Q: What is the target, and where is the site?

A: It is a Complex 1 LYR domain-containing protein from Saccharomycetales yeasts. The site is a largely helical surface with adjoining loops, and the binder is a nanobody. All structures and outcomes here come from computational modelling, not measurement.

Q: The target sequence is MSTVVEHSAKDVLALYRSFLRNASKFGNYNFRSYFLRKTRDTFRENKNITDKEQIDKFFKQSQLDLAILKRQATISQMYHFDKTVVEKL

The starting nanobody is EVQLVESGGGLVQAGGSLRLSCAASGSISDIGAMGWYRQAPGKQRVVVASITIFGMRLYSNSVKGRFTISRDNAKNTVYLQMNSLKPEDTAVYYCWLLDLSDNDYWGQGTQVTVSS

This is the structural model for those sequences.
């Protein structure tokens, strides 16, 4: 039996801020704009859930998505750096 | 600075309804969430309902199904529609605002009294 965690607006906002922060790390304007819009759209698409279990499911899925975004942002920055490094290698 | 002005409190009989309003004013650039807390005599201030900038609504179990939070983004105003009021809903209701920098702002409080 999984334990449903009760989340506050502060918790949800902290998650949202983390998405915005990582989306903003993309150097390319089009990717940065895309991920900022995707973040806003994702959170707005889930605005009507009010059940504690559904909110917890959204939170947990969003944490997985955030981990993916963090890796994508890091790769984007490494790609700019890696192009320089690859030229050396 | 942000200022929060509450209205709509008062005395109501059990089973009745009230609508609270809270208007935010001042340097309002980065609202993350708004909502309502309440404090009964001798108890801690606890969350009642909140709404995030992206529209997610969060309710305490004690008010779910009876209270509805809504927001007018154009006016930076949040509302709490309180239906099927019970004596245990008697408290001072505080408007709350959380900005995107994690700063909390509080209203002066409005008394809600539900008589049996």
């Amino acid at each position: 039996m999984s334990t449903v965690v009760e989340h506050s607006a502060k918790d949800v906002l902290a998650l949202y801020r983390s998405f915005l922060r990582n989306a903003s790390k993309f150097g390319n304007y089009n990717f940065r704009s895309y991920f900022l819009r995707k973040t806003r759209d994702t959170f707005r698409e889930n605005k009507n859930i009010t059940d504690k279990e559904q909110i917890d499911k959204f939170f947990k899925q969003s944490q997985l998505d955030l981990a993916i975004l963090k890796r994508q942002a890091t790769i984007s920055q490494m790609y700019h750096f890696d192009k320089t490094v690859v030229e050396k290698l | 600075e942000v200022q929060l002005v509450e209205s709509g409190g008062g005395l109501v009989q059990a089973g009745g309804s009230l609508r609270l309003s809270c208007a935010a004013s001042g340097s309002i650039s980065d609202i993350g969430a708004m909502g309502w807390y309440r404090q009964a005599p001798g108890k801690q201030r606890v969350v009642v309902a909140s709404i995030t900038i992206f529209g997610m609504r969060l309710y305490s179990n004690s008010v779910k199904g009876r209270f509805t939070i809504s927001r007018d983004n154009a006016k930076n105003t949040v509302y709490l529609q309180m239906n099927s009021l019970k004596p245990e809903d008697t408290a001072v209701y505080y408007c709350w605002l959380l900005d995107l920098s994690d700063n909390d702002y509080w209203g002066q409080g409005t008394q809600v009294t539900v008589s049996s």

How do they meet?

A: With each chain numbered sequentially, the binder's CDR2 lies against target Ala9, Val12, Tyr16 and Phe43, among others, while CDR3 reaches Lys10, Leu13 and Arg17. Each mutant is compared with the parent sequence, the best design so far.

Q: Binder Phe54 rests against target Val12, Tyr16 and Phe43. What does F54L do?

A: Predicted affinity falls sharply, and the model cannot place the binder reliably. Leucine is hydrophobic too, but probably cannot fill this aromatic patch as the flat ring does.

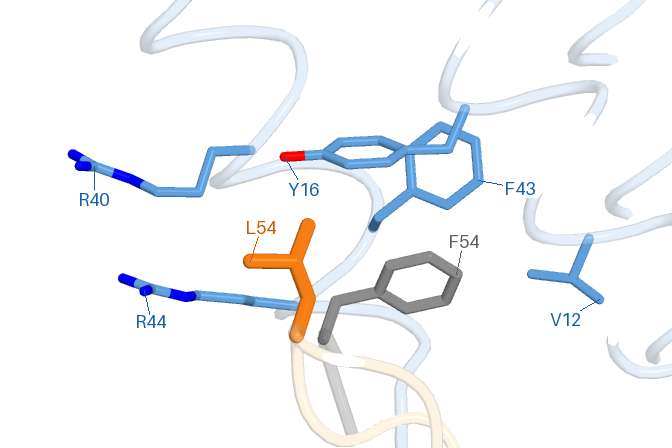
F54L near target Val12, Tyr16 and Phe43, with the old side chain gray, the new one orange and target residues blue. Here and below, any dashes link polar atoms that lie close in one sampled model; the text follows the consensus of the predictions, so the two can differ.

Q: What about T52I with L58N? Binder Thr52 grazes target Ala9, and Leu58 contacts Ala9 and Ile55.

A: The pair is computed to be strongly unfavorable, with no dependable pose. Polar asparagine may suit that nonpolar patch poorly, though either change could be responsible.

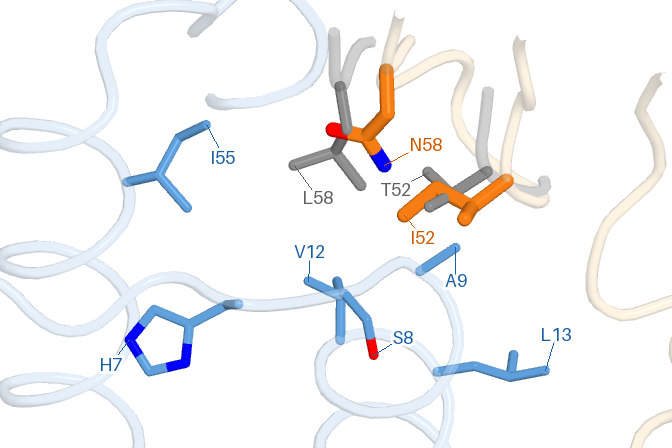
L58N and T52I near target Ala9, Val12 and Ile55.

Q: And S50M, F54W and L98I? Binder Ser50 skims target Ala9, Phe54 sits in its aromatic patch, and Leu98 meets target Lys10 and Leu13.

A: Predicted affinity falls, and the binding arrangement becomes uncertain. Tryptophan may be too bulky there, but the effects cannot be separated.

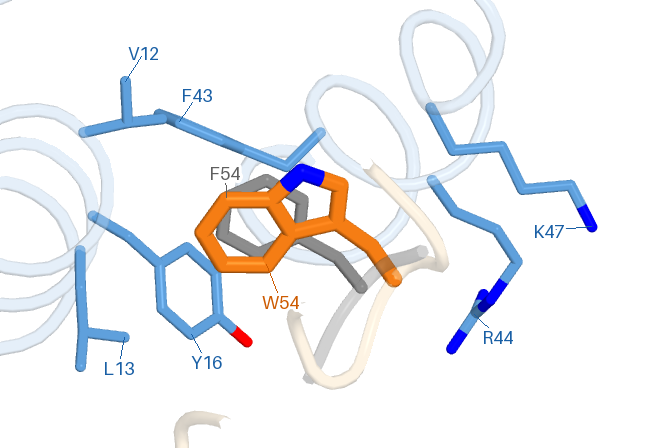
F54W near target Val12, Tyr16 and Phe43.

Q: Binder Thr52 still only grazes target Ala9. How does T52V fare?

A: Predicted affinity rises greatly, and this becomes the parent sequence. Val52 nestles against target Ala9, Val12 and Leu13, although binder Leu100 stops packing against Arg17. Exchanging a hydroxyl for a methyl likely suits these nonpolar neighbors without adding bulk.

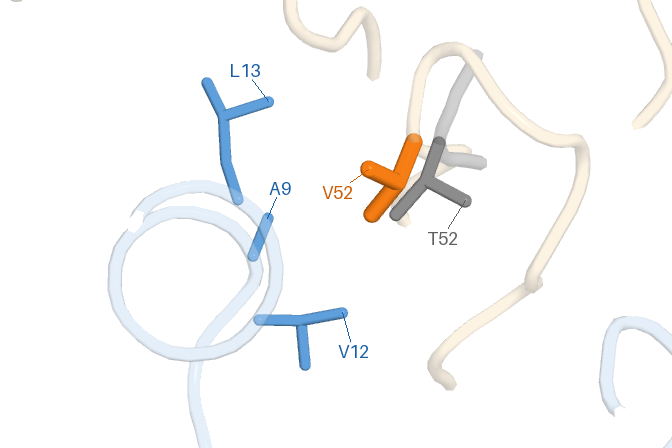
T52V near target Ala9, Val12 and Leu13.

Q: What of F54M, G55W and Y59N? Besides Phe54's aromatic contacts, binder Gly55 brushes target Lys47, while Tyr59 touches Thr50 and hydrogen-bonds through its backbone to Lys52.

A: Together they are computed to be very unfavorable, leaving no trustworthy pose. Losing the Phe54 ring or crowding the glycine position could each explain it.

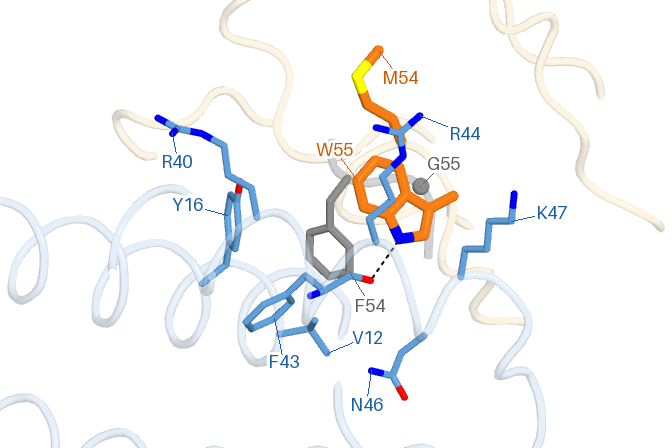
G55W and F54M near target Tyr16, Phe43 and Lys47.

Q: Binder Leu58 now contacts target Ser8 and Ala9, and Asp99 lightly touches Leu13. What do L58F and D99W do?

A: This mutant is computed to be favorable and becomes the parent sequence. Phe58 extends to target Val12 and Ile55 as well, while Trp99 remains peripheral. Binder Met56 gains target Asn46, Val52 loses Val12, and Tyr59 loses its hydrogen bond. The ring's broader coverage is a plausible cause, but neither change is tested alone.

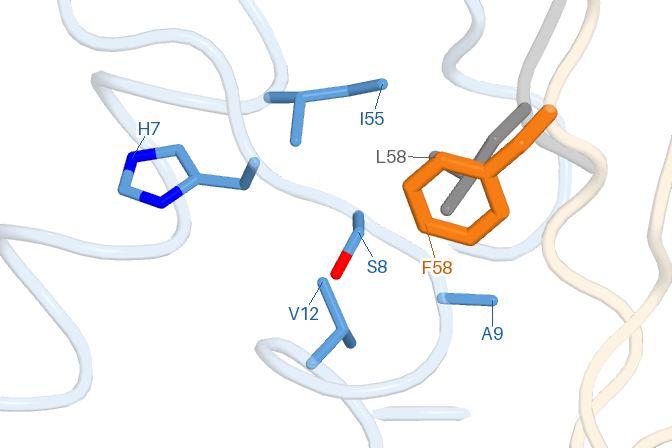
L58F near target Ser8, Ala9, Val12 and Ile55.

Q: How about M56D with R57T? Binder Met56 lies against target Val12, Asn46, Lys47 and Phe58, and Arg57 skims the target loop from Lys47 to Thr50.

A: A steep fall in predicted affinity follows, with no settled pose. Burying aspartate's charge in methionine's partly hydrophobic niche is probably costly, though R57T may contribute.

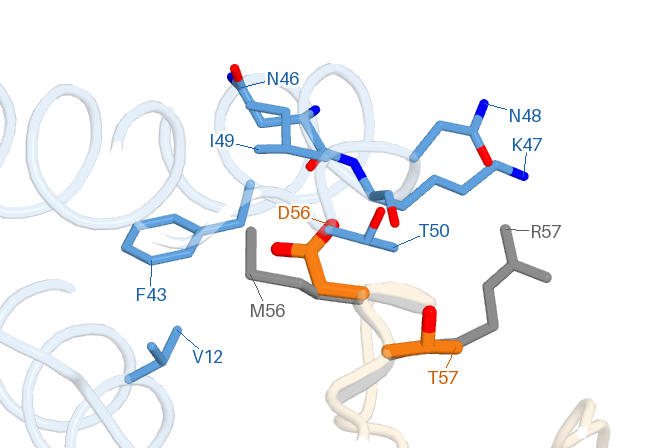
M56D and R57T, overlaid on the parent's pose, near target Val12, Asn46 and Lys47.

Q: What does G55Q do alone, where binder Gly55 just brushes target Lys47?

A: It is computed to be highly unfavorable, and the model finds no convincing placement. The slight contact does not explain this; the CDR2 turn may need glycine's flexibility or small size.

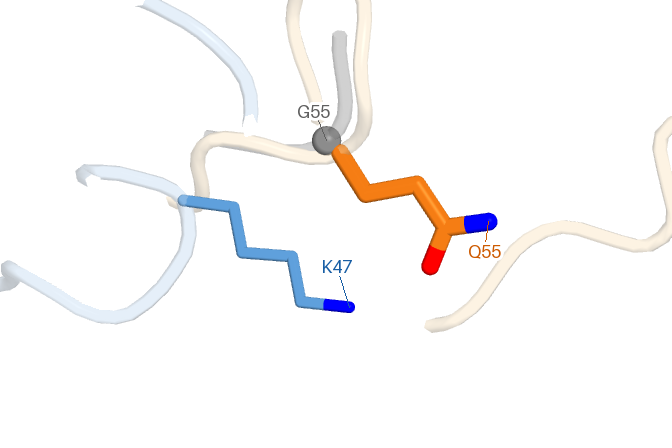
G55Q near target Lys47.

Q: Binder Leu100 leans on target Leu13 and makes a backbone hydrogen bond to Arg17. What happens with L100T?

A: Predicted affinity falls a long way. Thr100 keeps the hydrogen bond but loses Leu13. Binder Val52 gains target Val12 and Leu13, and Ile53 gains Val12, while Phe54 loses it. The shorter, more polar side chain probably covers the helix less well.

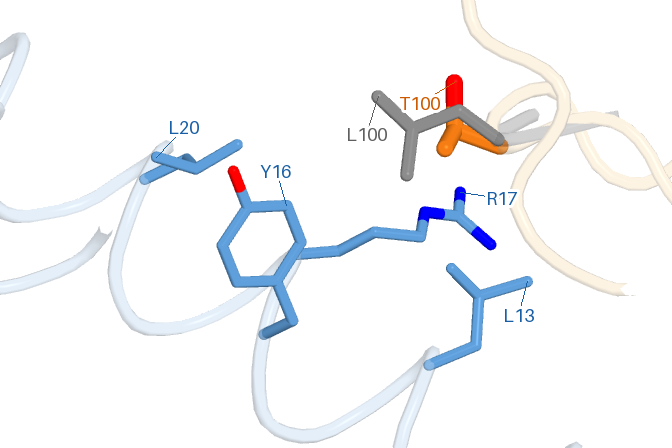
L100T near target Leu13, Tyr16 and Arg17.

Q: And F58Y with L98G? Binder Phe58 covers target Ser8, Ala9, Val12 and Ile55, and Leu98 meets Lys10 and Leu13.

A: The combination is computed to be strongly unfavorable. Tyr58 holds no stable contact, and Gly98 only skims target Leu13 and Arg17. Other CDR2 contacts shift, with binder Met56 losing target Asn46 and Phe58. The added hydroxyl, the missing leucine or both may unseat the binder.

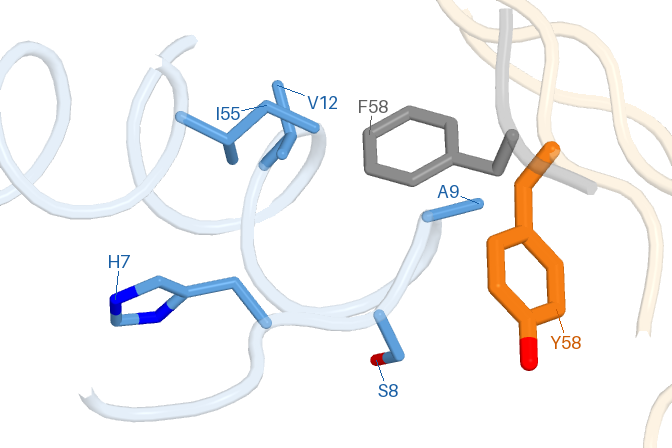
F58Y near target Ser8, Ala9, Val12 and Ile55.

Q: Binder Gly32 in CDR1 grazes target Leu13, and Phe54 contacts Val12, Tyr16 and Phe43. What do G32E and F54Y give?

A: Predicted affinity falls markedly. Glu32 meets target Leu13 and forms a salt bridge with Arg17, but binder Leu100 loses its hold on both. Tyr54 trades target Val12 for Arg44. The new salt bridge may come at the price of better existing contacts.

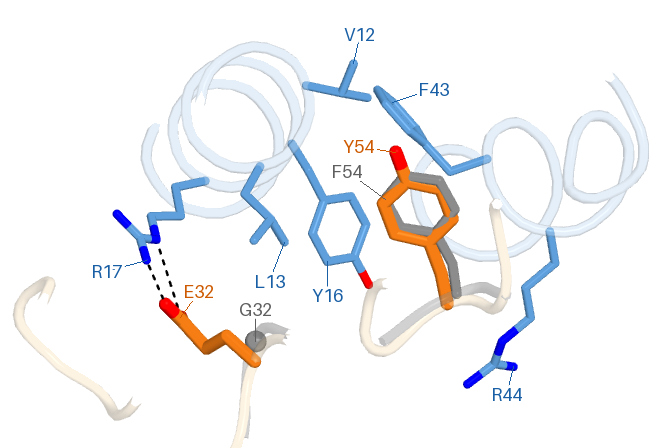
F54Y and G32E near target Leu13, Tyr16, Arg17 and Phe43.

Q: What about F54P with F58W, replacing the binder rings on either side of target Val12?

A: They are computed to be very unfavorable, and no reliable pose emerges. Proline removes a ring and constrains the backbone, while tryptophan may overfill its site; either could be enough.

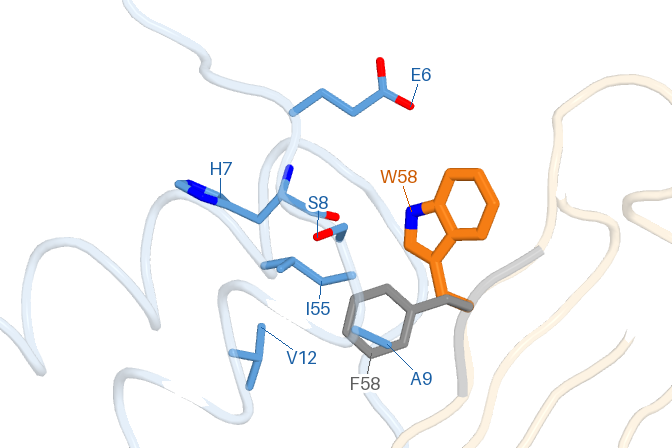
F58W, overlaid on the parent's pose, near target Ala9, Val12 and Ile55.

Q: Binder Gly55 brushes target Lys47, and Asp102 now rests against Arg17. How do G55I and D102L fare?

A: Predicted affinity falls heavily, with the binder's position unresolved. This fits a need for glycine in the turn, so it says little about D102L itself.

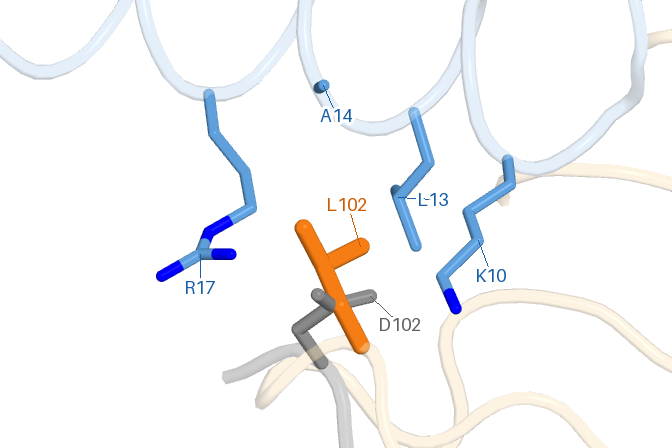
D102L near target Lys10, Leu13 and Arg17.

Q: What does G32R do, given binder Gly32's light touch on target Leu13?

A: The change is computed to be strongly unfavorable and yields no credible pose. Since the mutant with glutamate here also fares poorly, limited room seems a likelier explanation than charge alone.

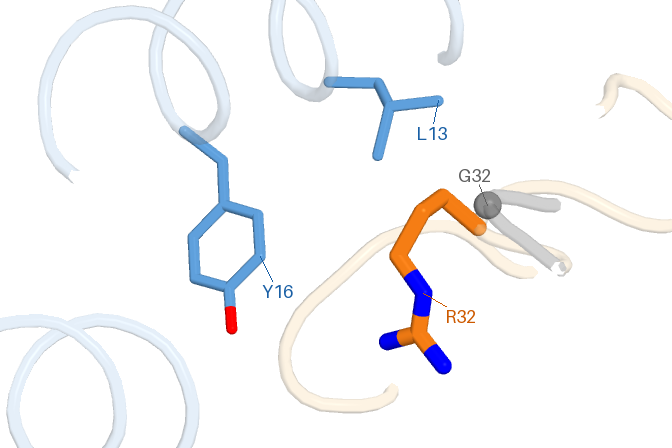
G32R, overlaid on the parent's pose, near target Leu13 and Tyr16.

Q: And F58P, where the binder's ring covers target Ser8, Ala9, Val12 and Ile55?

A: There is a large fall in predicted affinity, and the pose is uncertain. Proline probably cannot span that patch and may distort the binder's strand.

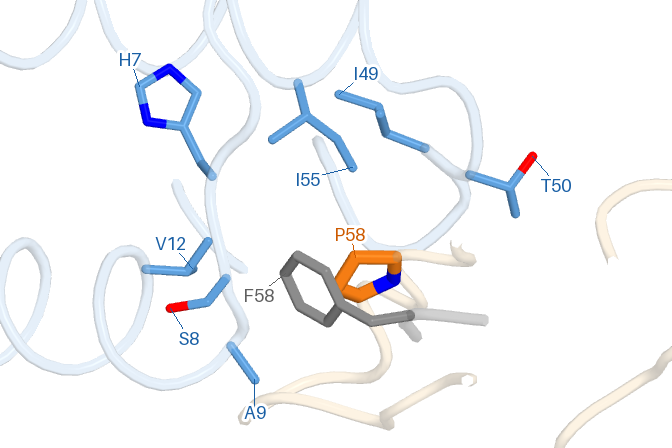
F58P near target Ser8, Ala9, Val12 and Ile55.

Q: What of I53V, S101W and D102G? Binder Ile53 contacts target Tyr16, Ser101 has no lasting partner, and Asp102 rests against Arg17.

A: Predicted affinity rises, and all three changes carry forward. Val53 keeps target Tyr16, Trp101 lies against Arg17 and Leu20, and Gly102 makes no stable contact. Binder Leu98 loses target Lys10, and Leu100 loses Leu13 and its hydrogen bond. Tryptophan's broad face may more than compensate, but its contribution is not isolated.

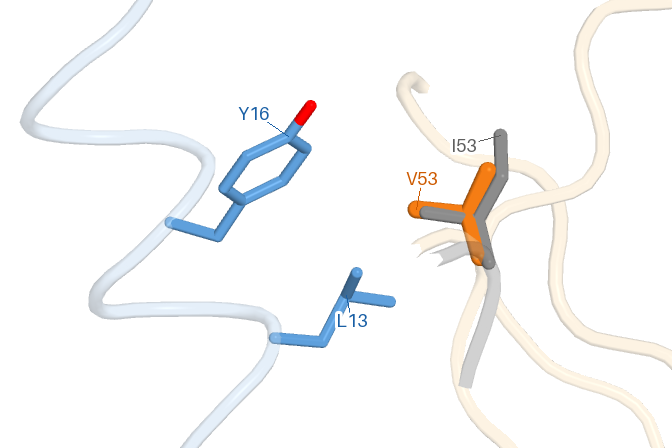
I53V near target Leu13 and Tyr16.

Q: Which design is best overall?

A: That last mutant, carrying T52V, I53V, L58F, D99W, S101W and D102G. Its interface is confidently modelled, and its predicted affinity is far above the start's.

Its sequence is EVQLVESGGGLVQAGGSLRLSCAASGSISDIGAMGWYRQAPGKQRVVVASIVVFGMRFYSNSVKGRFTISRDNAKNTVYLQMNSLKPEDTAVYYCWLLWLWGNDYWGQGTQVTVSS

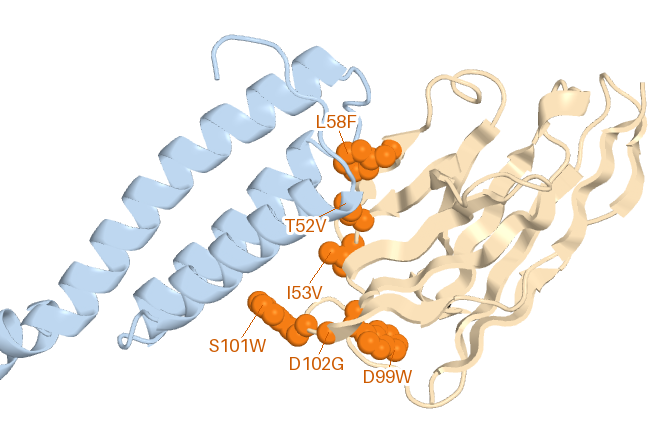
The final complex, with the target pale blue, the binder pale orange and side chains that differ from the start as orange spheres.

Q: What does this target want from a binder?

A: The predictions favor closely fitted nonpolar side chains. In the binder's CDR2, that means small Val52 at target Ala9, Val53 at Tyr16, Phe54 against Val12, Tyr16, Phe43 and Arg44, flexible Met56 by Asn46, Lys47, Ile49 and the target's Phe58, and the binder's own Phe58 over Ser8, Ala9, Val12 and Ile55. Framework Lys64 adds a hydrogen bond to the backbone of target Thr50.

In CDR3, they favor large hydrophobic residues along the target helix: Trp96 at Lys10, Leu98 at Leu13, Leu100 at Tyr16 and Arg17, and Trp101 at Arg17 and Leu20.

They disfavor replacing binder Gly32, Gly55 or Phe54, putting proline at position 58, or putting threonine at 100. With less certainty, because other changes accompany them, they also disfavor aspartate at 56, asparagine, tyrosine or tryptophan at 58, and glycine at 98.